Q: The target is ribonuclease P protein subunit p14: MPAPSATYERVVYKNPSEHHYMKVCLEFQEHSTGLTAAQFKQLLVLALKDLFGEVGAALPLDVLTYEEKSLSAILRIGSSGLAKLWSSLTLLGSYKGKKCAFRVIQVSPFLLALSGNSRELVLD

The starting minibinder is: GSSSASAAEERRRIIQFAINLLRQQKNDLSQGDYSEEEKEDFMRTYEEVLRELKEMIEELEEEEEEEEEERRRRQ

The predicted pose of the binder on its target:
């Protein structure tokens, strides 16, 4: 019995990457508020949960780098979760009663494209 | 006192607002000092994200229309 096989035309996906990387910073309207890396991660998860509930909160999300002085980070998310992440961050307007907003600086399926320093992988 | 249809309408409005903000971010990013390849990569990703968000909008609009029609059938 012949099964369906490779006689079909191959489908070429335009973006086969498993992950996307996003360079972001968090800006407060008033004077800057300090956030630890853990607090920064919690804010990202909260933003996802506020818009997408438990599905958003469960998305695999990594903070690859975090600079506390500038409140900036490089994030990694599965490609299927990128729309949820980006929209959730864009909609965030406050943290603990203080007005703030994320600024998305760069988005790419390739980590090296974001840093401009192709040899340096900031994974601390 | 809003109706029982407010949940879908509220989420649709929120996602539409996100789409509007994404368009503003696109303008800012396109004016940055980026290579042609970086801009193309960003635009491809942006278009995919925007398409997915618009599909969510359409699904919510259908829910709103169904809820509104059920209300008309009842009174």
């Amino acid at each position: 019995m012949p099964a369906p096989s490779a006689t079909y035309e191959r489908v070429v996906y335009k973006n086969p990457s498993e992950h996307h990387y996003m360079k972001v910073c968090l800006e407060f309207q008033e004077h800057s508020t300090g956030l630890t890396a853990a607090q920064f991660k919690q804010l990202l998860v909260l933003a996802l949960k506020d818009l997408f509930g438990e599905v958003g909160a469960a998305l695999p999300l990594d903070v690859l780098t975090y600079e506390e002085k500038s409140l900036s980070a490089i994030l990694r998310i599965g490609s299927s979760g990128l729309a949820k992440l980006w929209s959730s961050l864009t909609l965030l307007g406050s943290y603990k009663g203080k007005k703030c907003a994320f600024r998305v600086i760069q988005v790419s399926p390739f980590l090296l494209a974001l840093s401009g320093n192709s040899r340096e992988l900031v994974l601390d | 006192g809003s109706s029982s249809a407010s949940a879908a309408e509220e989420r649709r409005r929120i996602i539409q607002f996100a789409i509007n903000l994404l368009r503003q971010q696109k303008n800012d990013l396109s004016q940055g000092d980026y290579s042609e390849e970086e801009k193309e990569d960003f635009m491809r990703t942006y278009e995919e994200v925007l398409r997915e968000l618009k599909e969510m909008i359409e699904e919510l609009e259908e829910e709103e229309e169904e809820e509104e029609e059920e209300r008309r059938r009842r009174q």

Where do they meet?

A: Two binder helices cover a largely nonpolar site, including the target's helical residues L51, F52, A83, W86, S87, T90 and L91 and its strand from I105 to S108. All structures and outcomes here are computed predictions, not measurements.

Q: Trial 1 makes A18L, L29M and E52D in the binder. What happens?

A: It ranks lower than the start, which remains the template, meaning the best design so far. A18 originally rests on target S87 and L91, L29 on target I105, and E52 on target A83. The variant has no reliable placement, so crowding by L18 is only a guess.

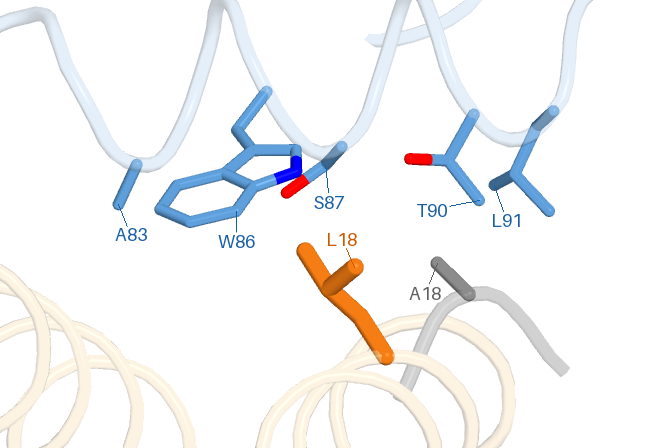
A18L beside target W86, S87 and L91, with the old side chain gray, the new one orange and target residues blue. These views use one predicted model apiece and draw its polar contacts as dashes; some don't hold up in repeat predictions, and the text doesn't count them.

Q: And F17Y with A18R in trial 2?

A: Predicted affinity is lower. Both original residues touch target L91, and the variant cannot be placed confidently. Both trials enlarge A18, suggesting limited room there, though neither isolates it.

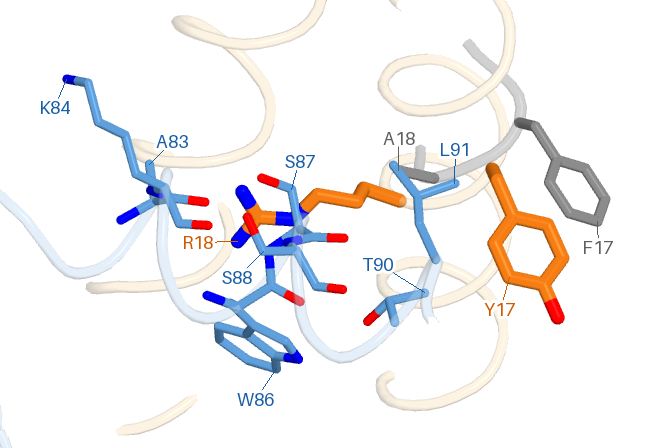
A18R and F17Y, overlaid on the earlier pose, near target S87, T90 and L91.

Q: What about trial 3, with I14G, L22I and D41E?

A: The modelled interface improves greatly, and this becomes the template. Glycine gives up most of I14's packing on target L51 and L91, I22 stays against target W86, and the longer E41 reaches target F110 as well as P109. With other contacts also lost, the structure does not readily explain so large a gain.

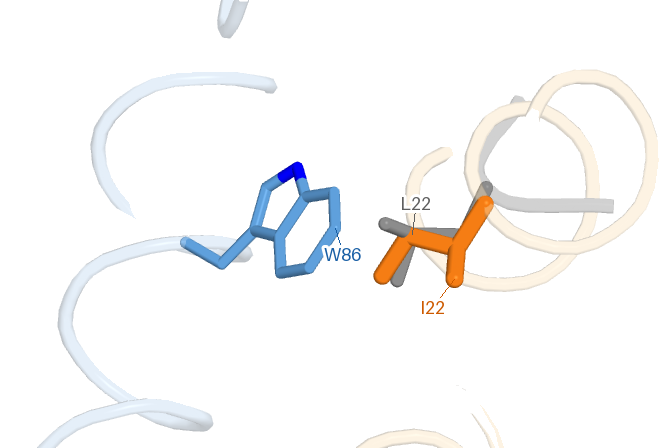
L22I against target W86, with the old binder overlaid on the new pose.

Q: How do Q25V, F42I and V49F fare in trial 4?

A: The design ranks far lower and has no dependable pose. In the template, Q25 hydrogen-bonds to the backbone of target I105, F42 meets target Q106, S108 and A113, and V49 nestles against target L82, A83 and W86. Valine cannot make that bond, and phenylalanine may overfill position 49.

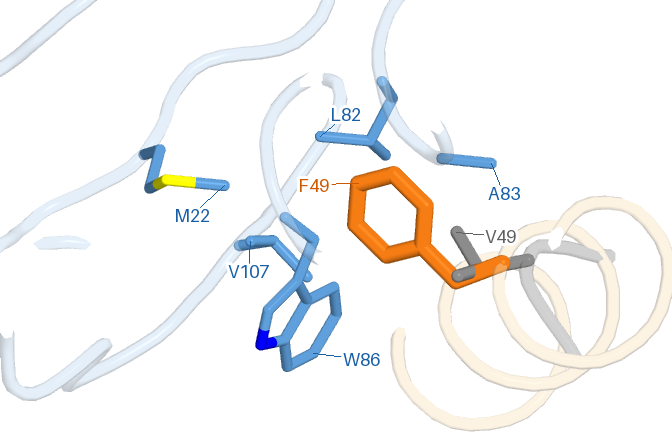
V49F, overlaid on the earlier pose, among target L82, A83 and W86.

Q: Trial 5 reverses two charges, with E10R and E61K. Does that matter?

A: Predicted affinity is higher, and both mutations carry forward. Neither position has a steady target contact, before or after. Elsewhere, binder A18, L29 and Y34 gain contacts with target L91, I105 and Q106 respectively, so the effect may be indirect.

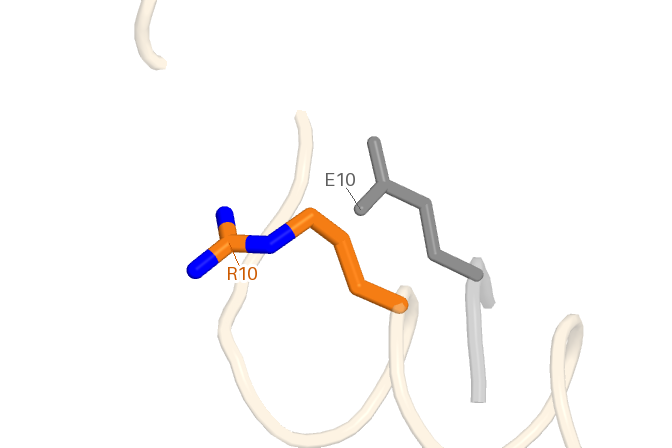
E10R, with no target residue near enough to draw.

Q: What do Q25W and F42M do in trial 6?

A: The modelled interface deteriorates sharply. Q25 in this template hydrogen-bonds to target W86 and T90; tryptophan trades those bonds for packing on target W86, V104 and I105. M42 loses the phenylalanine's contact with target W86 and only grazes the strand. The missing bonds are a plausible cause, though the mutations are not separated.

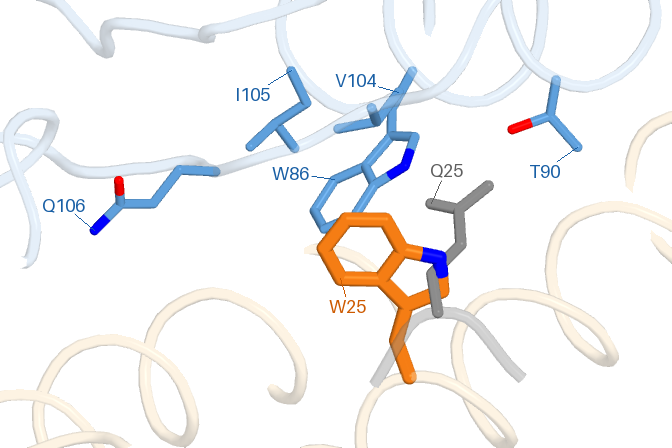
Q25W near target W86, T90, V104 and I105.

Q: Trial 7 combines G14A, A18D, L21M and T45V. What is the result?

A: It ranks far lower. D18 hydrogen-bonds to target W86 and T90, M21 leaves that threonine, V45 meets target H20 and P109, and A14 makes little contact. The binder shifts, and its R11 and I15 lose their hold on target L51. A charge at the snug A18 position may drive that shift, costing more than the new bonds return.

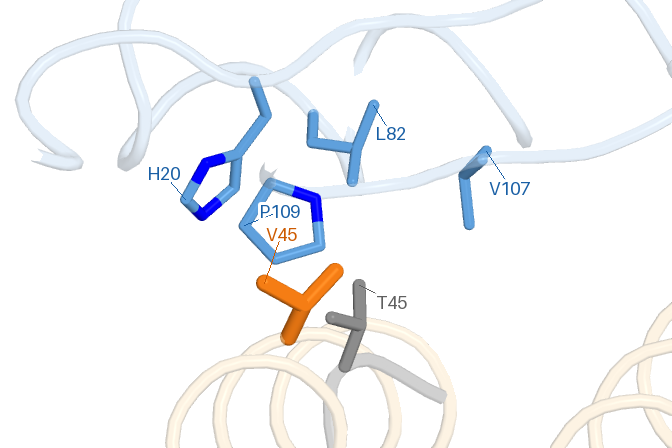
T45V near target H20, L82, V107 and P109.

Q: And trial 8, Q25R with E38I?

A: Predicted affinity is much lower, and the pose becomes uncertain. E38 has no steady partner, so suspicion falls on position 25, where a long, charged arginine may be unable to reproduce glutamine's bonds to target W86 and T90.

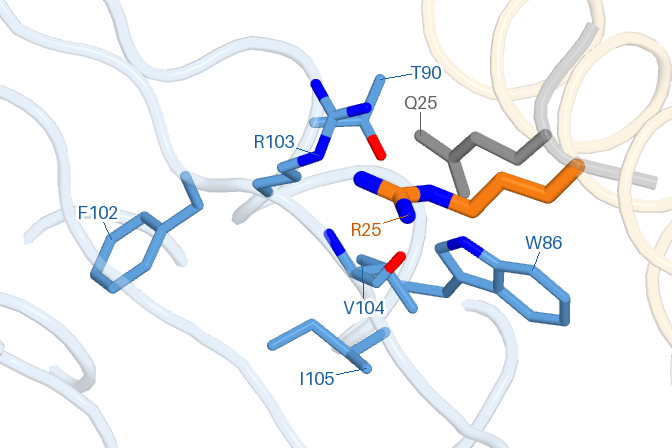
Q25R, overlaid on the earlier pose, near target W86, T90 and V104.

Q: Trial 9 brings F17E, Y46D, E52S and L53A. How does it compare?

A: The modelled interface deteriorates greatly, leaving no trustworthy pose. In the template, F17 covers target L91, Y46 brushes target W86, and E52 and L53 meet target A83, with L53 also on target S87. Removing three large hydrophobic side chains probably costs packing and might loosen the binder's own fold.

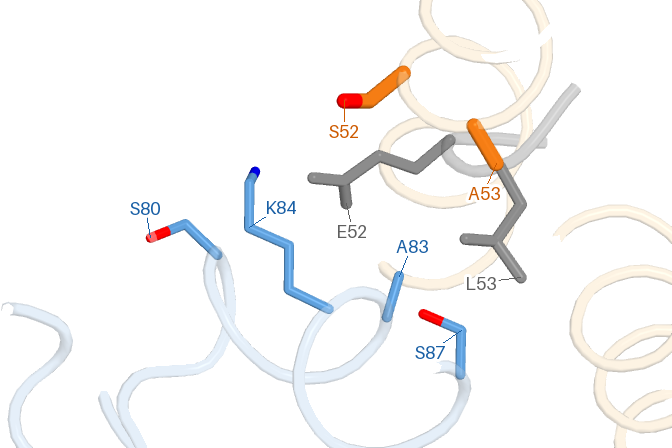
L53A and E52S beside target A83, K84 and S87.

Q: What comes of R11M, I15L and L29Y in trial 10?

A: This ranks higher and becomes the template. M11 exchanges arginine's bond to the backbone of target L51 for packing on that residue, while keeping target F52. L15 retains only target F52, and Y29 moves from target I105 to a hydrogen bond with target Q106. Either the nonpolar methionine or the new bond could be helping.

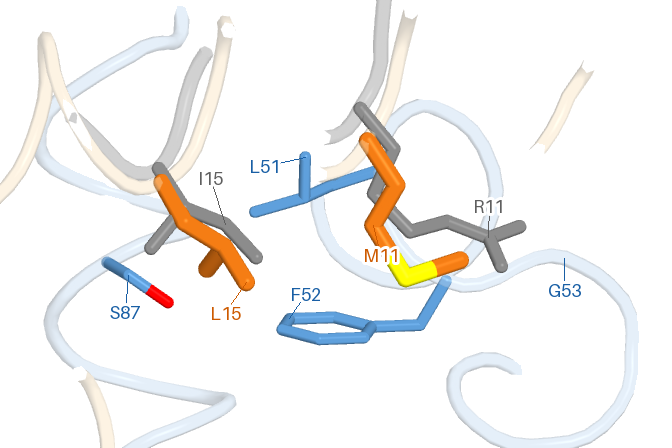
R11M and I15L beside target L51 and F52.

Q: Trial 11 makes L15I, F42M, T45I and E48M. What follows?

A: The modelled interface improves, and all four carry forward. The restored I15 regains target L51. M42 moves from target W86 to Q106 and V107, while I45 adds target W86 to its contact with V107, and M48 only skims the surface. Binder Y46 also settles on the target tryptophan. F42M appears in trial 6 too; here Q25 is intact, and neighbors may fill in for the missing ring.

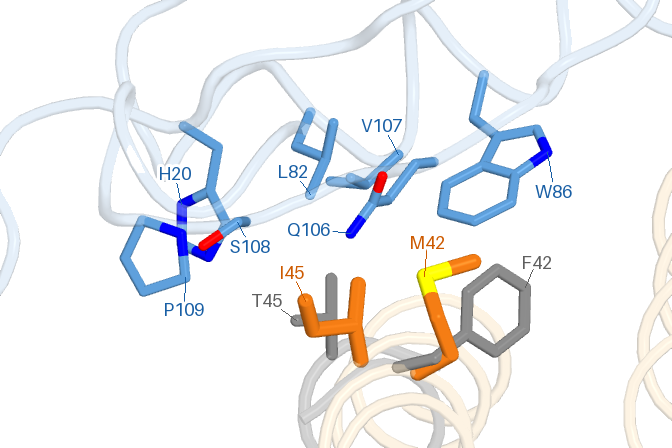
T45I and F42M near target W86, Q106 and V107.

Q: How about A8L, Y34H and E58R in trial 12?

A: The ranking is essentially unchanged, so the template stays. None of these positions touches the target consistently in either version.

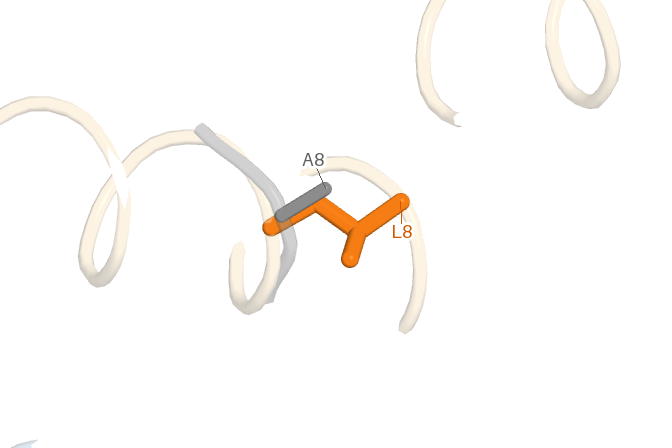
A8L, with no target residue within drawing range.

Q: And A7E, S35G and K54E in trial 13?

A: Predicted affinity is about the same, and the mutations are not kept. These positions also lack steady target contacts, although binder I45 slips off target W86.

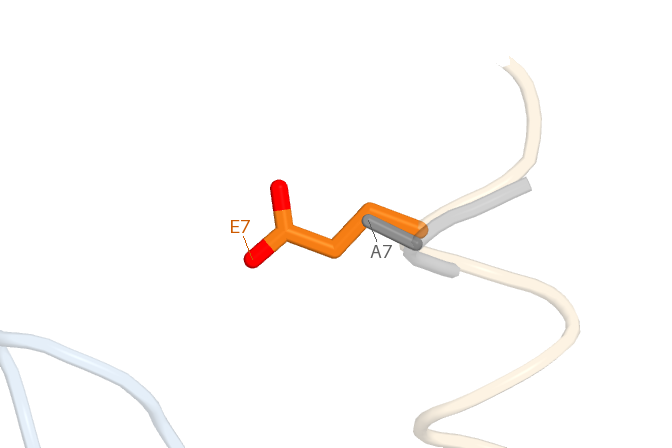
A7E, with no target residue close enough to show.

Q: Trial 14 has G14L, L21V, Y29W and M42H. Where does it land?

A: It ranks lower. L14 gains packing on target L51, H42 bonds to the backbone of target V107, and V21 and W29 keep their predecessors' partners. However, binder Q25 loses its bond to target T90, and binder I22 and I45 lose target S87 and W86 respectively. Those two packing contacts also vanish in neutral trials, making the lost bond the likelier cost.

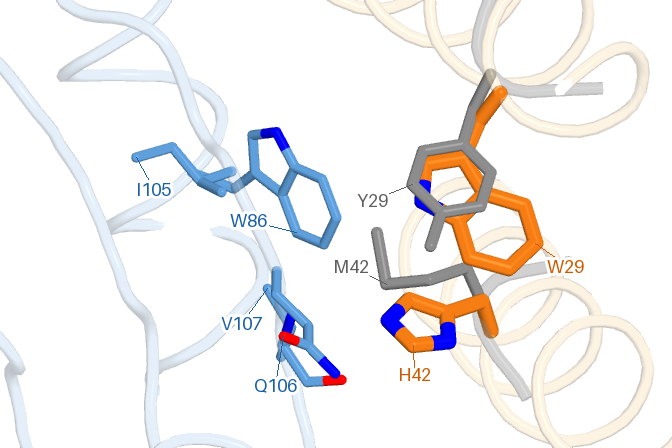
M42H and Y29W near target I105, Q106 and V107.

Q: What happens with Y46T, E52Y and L53F in trial 15?

A: Predicted affinity is far lower, with no convincing placement. Threonine probably cannot replace Y46 against target W86, and two new rings may crowd the area around target A83 and S87, where L53 fits.

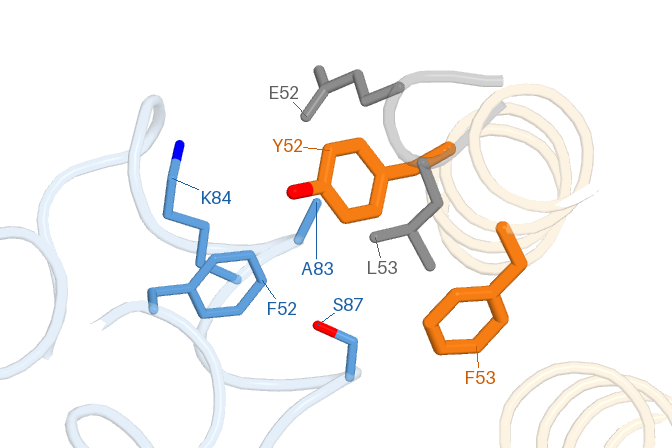
L53F and E52Y near target F52, A83, K84 and S87.

Q: And trial 16, with S4R, F17K, E40R and E52D?

A: It ranks about level, and the template stands. Positions 4 and 40 stay clear of the target, and D52 grazes target A83 as before. K17 still lies on target L91, presumably through its hydrocarbon stem, so a ring seems dispensable there.

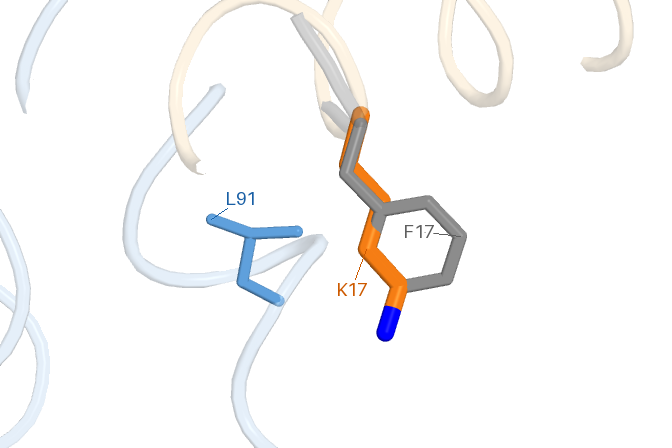
F17K against target L91.

Q: Which design is best overall?

A: The trial 11 design, which ranks far higher than the start and has a confidently predicted interface. It carries E10R, R11M, I14G, L22I, L29Y, D41E, F42M, T45I, E48M and E61K.

Its sequence is: GSSSASAAERMRRGIQFAINLIRQQKNDYSQGDYSEEEKEEMMRIYEMVLRELKEMIEELKEEEEEEEEERRRRQ

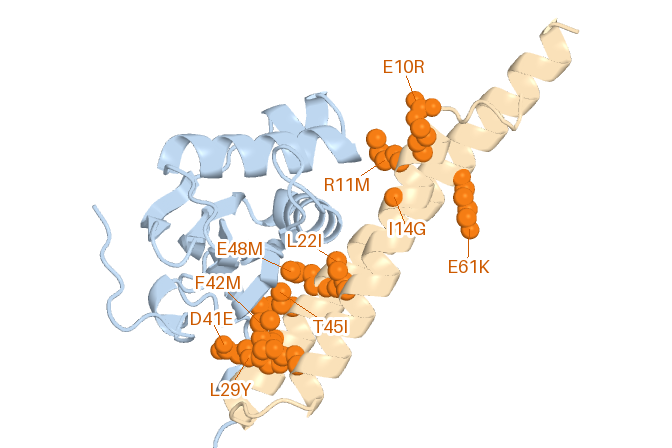
The final complex, with the target pale blue, the binder pale orange and side chains that differ from the start as orange spheres.

Q: What does this target want from a binder?

A: The predictions favor nonpolar packing around target W86, supplied by binder I22, I45, Y46 and V49, with Q25 hydrogen-bonding to target W86 and T90. On one side, binder M11, I15 and M56 cover target F52; on the other, M42 lies along the target's strand. A small A18 suits target S87 and L91, leucines at binder 21 and 53 suit target T90 and A83, and position 17 accepts a ring or a long chain.

They disfavor replacing Q25, adding bulk or charge at 18, putting aromatic rings at 49 or 53, and shrinking Y46 or L53. Every trial combines mutations, so each of these preferences remains an inference.